Editing a minibinder against a DUF1961 family protein

The target is a DUF1961 family protein from Butyrivibrio.

Target sequence: MSKLIYENPLGVQENIKDFVFEHVAEISFSNNAMRLSGRRAKDMPAVLWCPVSFPADIRIEWEFRPLTEPGEATFIFAIKDESAFYISYFRRKNEKDRAFHMCRLIKDKGQFIVAEGPDPIPDASESLPWYRMCIIKQGSRVTFLENETVILDFWDDGISCGDILTGGSIGFKQSSELTAEYRNLRVTWI

Starting binder sequence: MSSSDDGDILEIEKVDLKKNDDGSYTRTMDAELTDKDGNVTELPPIEHILTEAQMEIFRYFFGQ

This is the structural model for those sequences.
Amino acid sequence: MSKLIYENPLGVQENIKDFVFEHVAEISFSNNAMRLSGRRAKDMPAVLWCPVSFPADIRIEWEFRPLTEPGEATFIFAIKDESAFYISYFRRKNEKDRAFHMCRLIKDKGQFIVAEGPDPIPDASESLPWYRMCIIKQGSRVTFLENETVILDFWDDGISCGDILTGGSIGFKQSSELTAEYRNLRVTWI
Amino acid sequence: MSSSDDGDILEIEKVDLKKNDDGSYTRTMDAELTDKDGNVTELPPIEHILTEAQMEIFRYFFGQ
């Protein structure tokens, strides 16, 4: 039986204290969303880290709305230590190389690219829609979905790319040139 | 160009990191909140107490 174990609308200013921040120039709270801008002058990615340790088998959901064309967004999860984590790229636009349109799942210190697919986020449009993002980690399987469509699917044998991860903390990371909105972060134990 | 003036704006003014006697860290963020009318409020500091292991995670992935 699944159970909602963490919920943060992100658009409520008082709840931002759940995160440790780095390299954030500005956060605004409007229309039940958090808008995040990085420090372009320093060329460092903006980081929001929730240090709460989550179980091994979870569904993580959030909504994402990019407002600028260039920039990258990632979600980092199951962070136990510097040797045990996943990194998911879910937005890949680069000012220097528009052909870099990959969605990737990376395991452990960025050493193993364990799944790749197309960037699920289209180029920015005047409508600037919201995208529903989802990660499911259950047993040996990690799935990344956008608008309920499977984009990445990884089966971990617990051997080829190290041990099956046992859970940990989560965080958002975005490149300094990206301005994007985030809302409705939910973590469900499954 | 979408309007960014419709909401409350939080700006991080200062981040302080202090190592505690027990080896943990206290990380304090000072912030100002500016509403859409331009009124500025100093928020209570946002404080996290992090273990040494948690601080290493943060430096490795997010604070570098």

All structures here, and all gains, losses and ties, are computed rather than measured.

Trial 1. After the binder receives isoleucine in place of Leu10 and alanine in place of Leu50, it is predicted to bind far more loosely. Leu10, on its first strand, pairs backbones with target Ile27 and rests against Ile27 and Phe29, while Leu50, on its fourth, meets target Pro51. The edited binder cannot be placed reliably, so no new contacts explain the drop. Neither edit is kept.

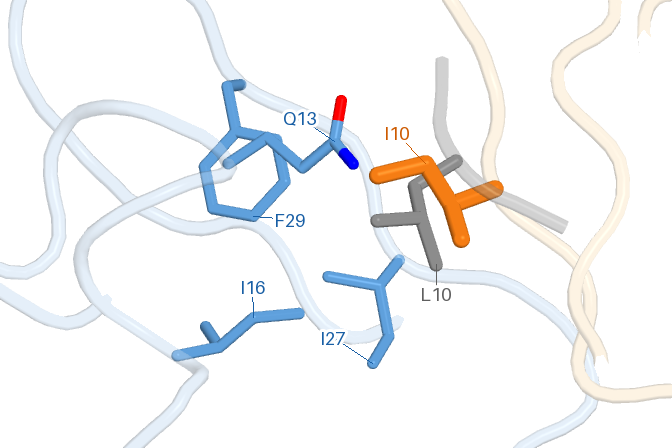
Isoleucine (orange) in place of binder Leu10 (gray), with target Gln13, Ile16, Ile27 and Phe29 (blue). Each close-up shows one of several predicted models, with close polar atoms joined by dashes; a bond that most other predictions lack is treated as absent in the text.

Trial 2. My prediction is that glutamate in place of Asp8 and leucine in place of Phe58 leave binding about unchanged. Binder position 8 keeps its backbone hydrogen bond to target Phe29, which needs no particular side chain. On the binder's helix, leucine still covers target Val20 and Trp49, though it no longer reaches Glu22. The parent sequence stands.

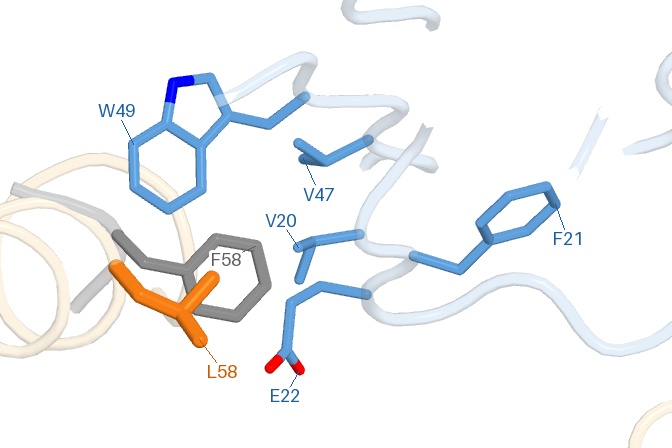
Leucine in place of binder Phe58, with target Val20, Glu22 and Trp49.

Trial 3. Incorporating lysine in place of Asp8 and tyrosine in place of Phe58 is expected to boost affinity greatly. Lys8 preserves the backbone bond to target Phe29. Tyr58 stays against target Val20, leaves Trp49 and hydrogen-bonds to Glu22, while binder Phe62 gains contact with target Val20, Phe21 and Glu22. Offering a hydroxyl to the carboxylate plausibly helps, although the edits are not tested separately. Both enter the parent sequence.

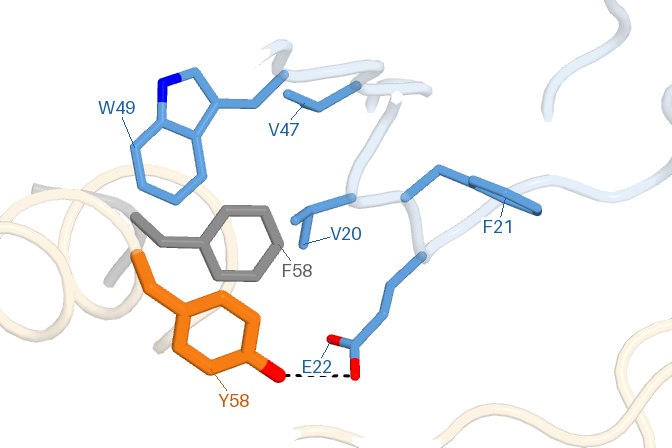
Tyrosine in place of binder Phe58, with target Val20, Glu22 and Trp49.

Trial 4. With valine in place of Ile9, the binder is predicted to bind tighter. This first-strand isoleucine lies against target Glu26, whereas valine only grazes target Ile27 and Ser28. Both side chains are branched in a way that suits a strand, and the contacts do not explain the gain. Val9 is carried forward.

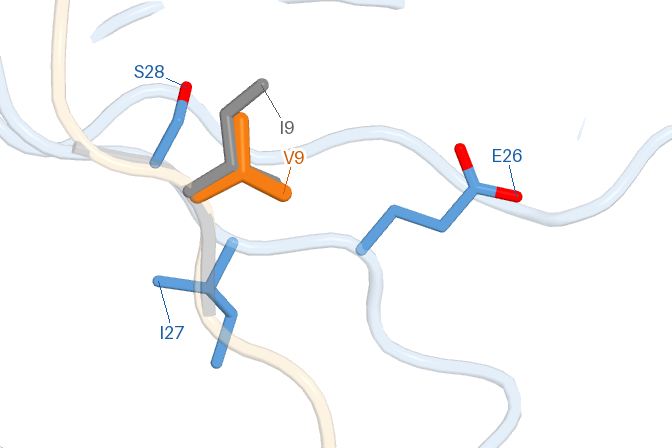
Valine in place of binder Ile9, with target Glu26, Ile27 and Ser28.

Trial 5. I expect that glutamine in place of Ile12 and valine in place of Gln54 weaken binding greatly. Ile12, on the first strand, covers target Phe21, Glu22 and His23. Glutamine keeps the Glu22 contact but trades the others for a hydrogen bond to the Phe21 backbone. On the helix, Val54 still meets target Trp49 but cannot make glutamine's bond to the Pro51 backbone. Either loss could matter, and both edits are dropped.

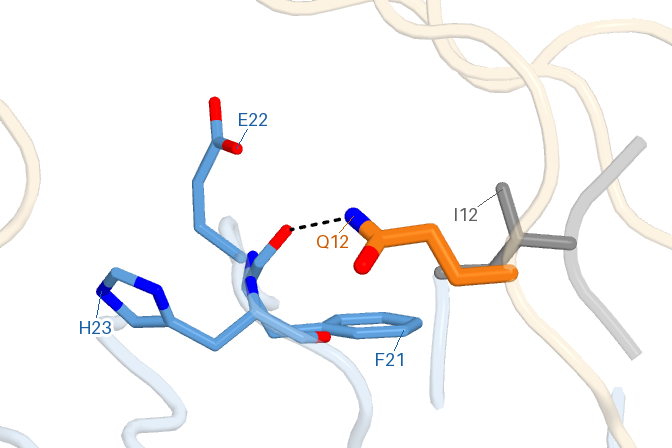
Glutamine in place of binder Ile12, with target Phe21, Glu22 and His23.

Trial 6. Incorporating threonine in place of Ser3, lysine in place of Leu10, glutamine in place of Leu33 and aspartate in place of Tyr60 is predicted to reduce affinity sharply. Leu10 sits among target Ile16, Phe21, Ile27 and Phe29, a nonpolar patch probably ill suited to a charge, and lysine only brushes Glu26 and Ile27. Binder position 33 loses target Gln13 and Phe29, position 60 loses target Phe85 and Lys109, and position 3 has no lasting contact either way. The binder shifts, and the parent sequence is retained.

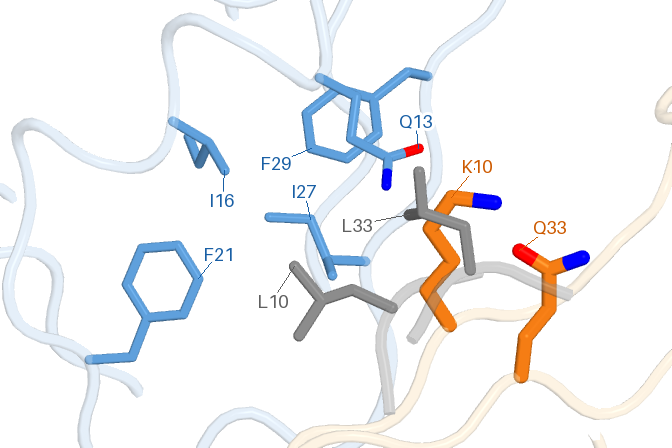
Lysine and glutamine in place of binder Leu10 and Leu33, with target Gln13, Ile16, Phe21, Ile27 and Phe29.

Trial 7. After its helix takes arginine in place of Ile57, lysine in place of Tyr58, glutamine in place of Tyr60 and leucine in place of Phe61, the binder is modelled as binding much more loosely. Lys58 forms a salt bridge with target Glu22, but Arg57 loses target Trp49, Gln60 only skims target Glu82, and Leu61 loses target Ile76. The binder also moves. The new charge pair apparently cannot repay the lost nonpolar contact, and no edit is kept.

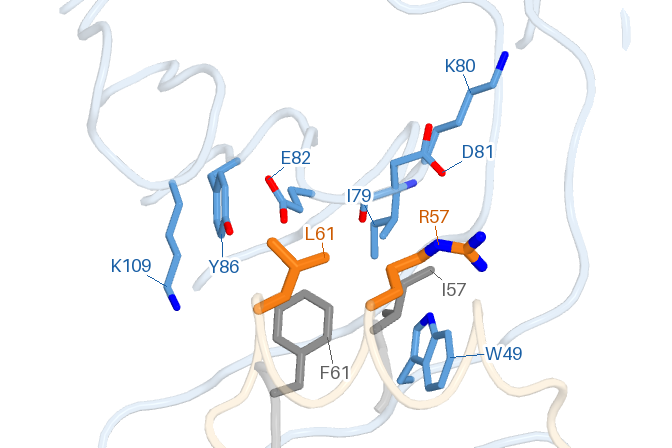
Arginine and leucine in place of binder Ile57 and Phe61, with target Trp49, Ile79, Lys80 and Asp81.

Trial 8. My prediction is that asparagine in place of His48 and phenylalanine in place of Tyr58 weaken binding. His48, on the fourth strand, hydrogen-bonds to the backbone of target Lys17 and Phe19, whereas the smaller asparagine touches only Val20. Phe58 lies against target Val20, Glu22 and Trp49 but has no hydroxyl to offer Glu22. Both edits remove hydrogen bonds, which may be why the binder shifts. Both are dropped.

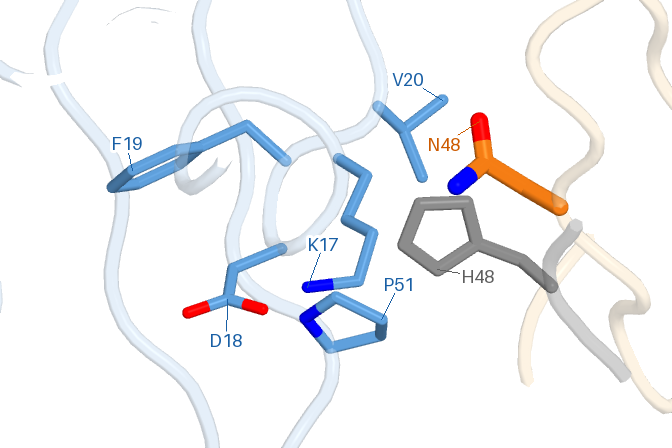
Asparagine in place of binder His48, with target Lys17, Phe19, Val20 and Pro51.

Trial 9. Incorporating histidine in place of Ser2, aspartate in place of Ser4, leucine in place of Gly7 and leucine in place of Phe62 is expected to boost affinity. The three edited loop residues touch the target only lightly, but their neighbors Ser3 and Asp6 gain hydrogen bonds to target Asn31 and Ser30, respectively. On the helix, Leu62 keeps the ring's contacts with target Val20, Phe21, Glu22, Val47 and Trp49. A better seated loop may be the reason, though no single edit can be credited. All four join the parent sequence.

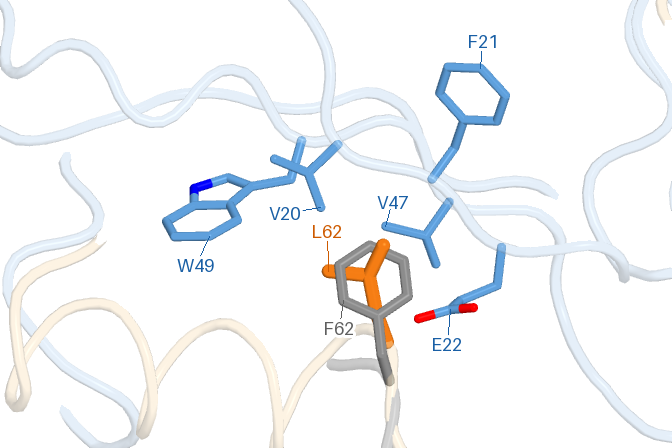
Leucine in place of binder Phe62, with target Val20, Phe21, Glu22, Val47 and Trp49.

Trial 10. With methionine in place of Tyr60, the binder is predicted to bind more loosely. This helix tyrosine spans target Glu82, Phe85 and Lys109, and methionine loses Lys109. A broad, rigid ring probably covers these side chains better than a flexible thioether does. Tyr60 stays.

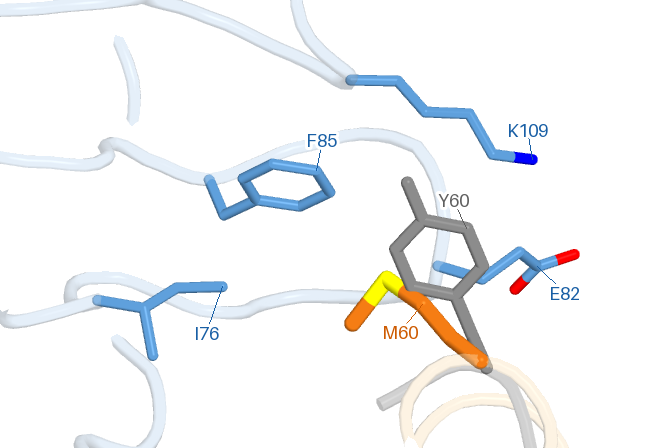
Methionine in place of binder Tyr60, with target Glu82, Phe85 and Lys109.

Trial 11. I expect that histidine in place of Ile12, glutamate in place of Met29, tryptophan in place of Gln54 and histidine in place of Tyr58 weaken binding severely. In the parent sequence, Ile12 and Met29 both meet target Phe21, while Gln54 and Tyr58 both meet target Trp49. Polar groups beside Phe21 or extra bulk beside Trp49 could be harmful, but there is no dependable model of the new complex to show this. The edits are discarded.

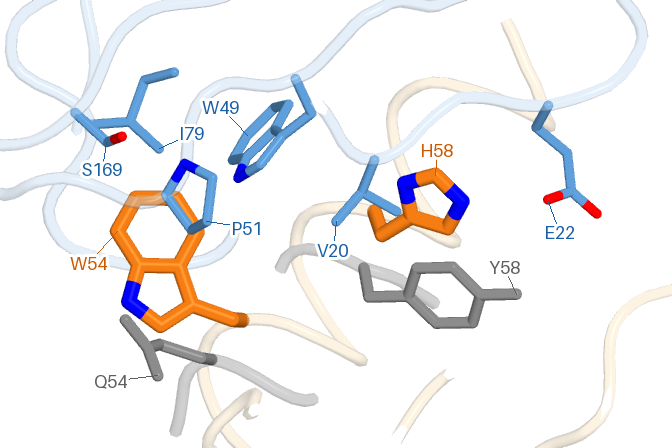
Histidine and tryptophan in place of binder Tyr58 and Gln54, with target Val20, Glu22, Trp49 and Pro51.

Trial 12. Incorporating leucine in place of Arg27 and valine in place of Tyr58 is predicted to reduce affinity greatly. Arg27, on the second strand, forms a salt bridge with target Glu22 and a hydrogen bond to the Phe21 backbone. Leucine retains only the contact with target Val20, and Val58 reaches only target Trp49. Glu22 thus loses two polar partners at once, a likely cause of the drop. Neither edit is kept.

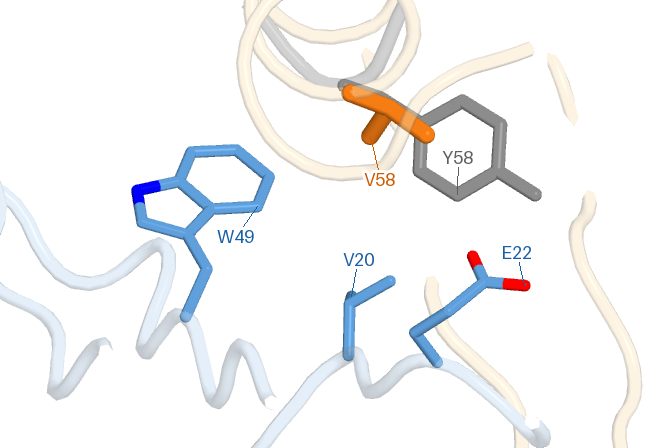
Valine in place of binder Tyr58, with target Val20, Glu22 and Trp49.

Trial 13. After taking tyrosine in place of Arg27 and aspartate in place of His48, the binder is expected to bind far more loosely. Tyr27 keeps the bond to the backbone of target Phe21 but gives up the Glu22 salt bridge. Asp48 loses the bonds to target Lys17 and Phe19, and its charge may be unwelcome near target Asp18. The parent sequence stands.

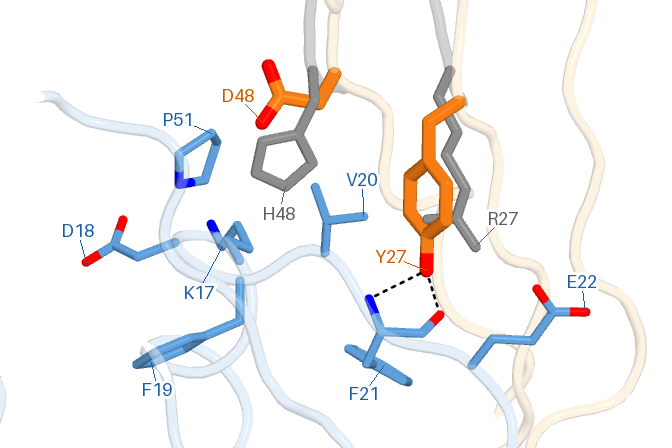
Aspartate and tyrosine in place of binder His48 and Arg27, with target Lys17, Asp18, Phe19, Phe21 and Glu22.

Trial 14. My prediction is that glutamine in place of Leu7 and alanine in place of Ile12 weaken binding. Gln7 settles against target Ser30, which leucine only brushes. Ala12, however, scarcely reaches target Phe21 and loses Glu22 and His23. A methyl group seems too small for this site, though the pairing leaves the cause open. Both edits are dropped.

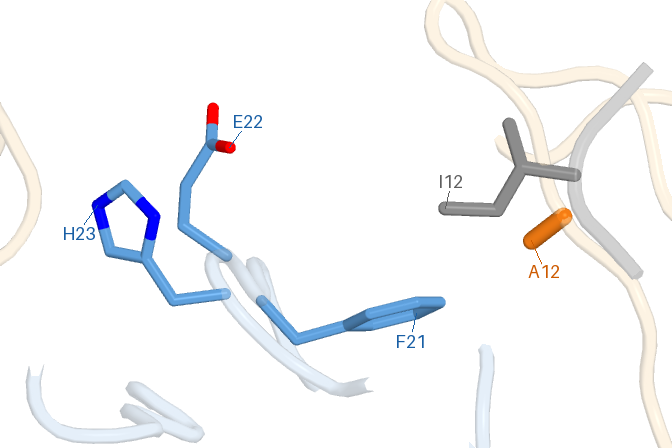
Alanine in place of binder Ile12, with target Phe21, Glu22 and His23.

Trial 15. Incorporating tyrosine in place of Leu10 is computed to reduce affinity sharply. Tyrosine keeps the backbone pairing with target Ile27 and still touches Ile16, Ile27 and Phe29, but loses Phe21. Elsewhere, binder Ser3 loses its bond to target Asn31, and binder Leu33 parts from target Phe29. The larger, polar-tipped ring probably fits poorly and disturbs surrounding contacts. Leu10 stays.

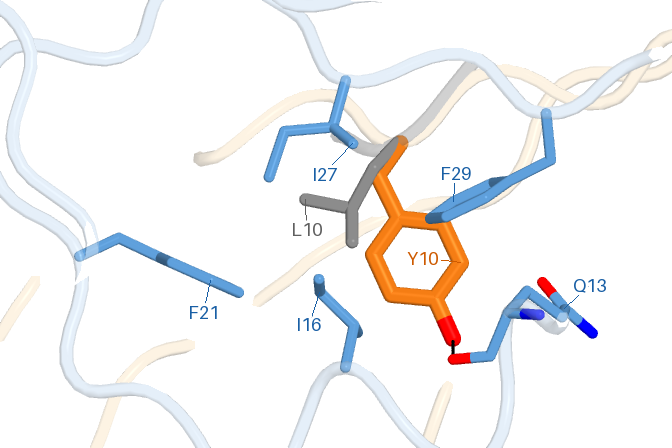
Tyrosine in place of binder Leu10, with target Ile16, Phe21, Ile27 and Phe29.

The best design is the one from trial 9, carrying His2, Asp4, Leu7, Lys8, Val9, Tyr58 and Leu62. It is predicted to bind far better than the starting binder, with a confidently modelled interface.

Final binder sequence: MHSDDDLKVLEIEKVDLKKNDDGSYTRTMDAELTDKDGNVTELPPIEHILTEAQMEIYRYFLGQ

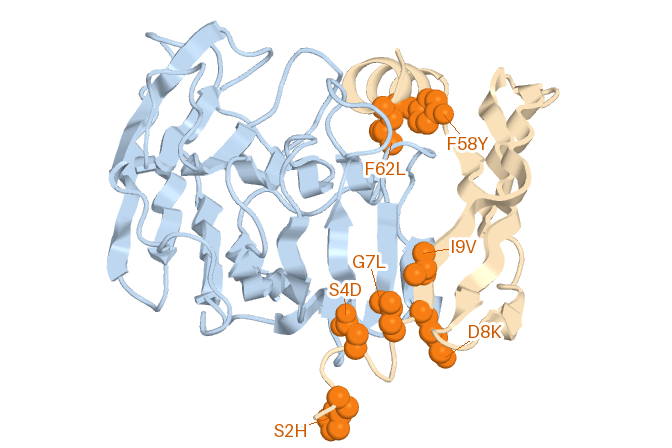
The final complex, with the target pale blue, the binder pale orange and the side chains that differ from the start as orange spheres.

The predictions favor a binder whose first strand pairs with the backbone of target Ile27 and Phe29. Along that strand they favor leucine at position 10 for the nonpolar patch, valine over isoleucine at 9, and a sizeable nonpolar side chain at 12, against target Phe21. The preceding loop may add support through hydrogen bonds to target Ser30 and Asn31.

They also favor specific polar partners: binder Arg27 and Tyr58 for target Glu22, binder His48 for the backbone of target Lys17 and Phe19, and binder Gln54 for the backbone of target Pro51. On the helix, nonpolar Ile57, Phe61 and Leu62 cover the target around Trp49 and Ile79, and tyrosine at 60 reaches target Phe85 and Lys109.

The clearest edits to avoid are tyrosine at binder position 10 and methionine at 60, each tested alone. Combined edits also argue, less directly, against a charge at 10, small or polar residues at 12, stripping nonpolar surface from the helix, and removing the hydrogen bonds or salt bridge supplied by positions 27, 48 and 58.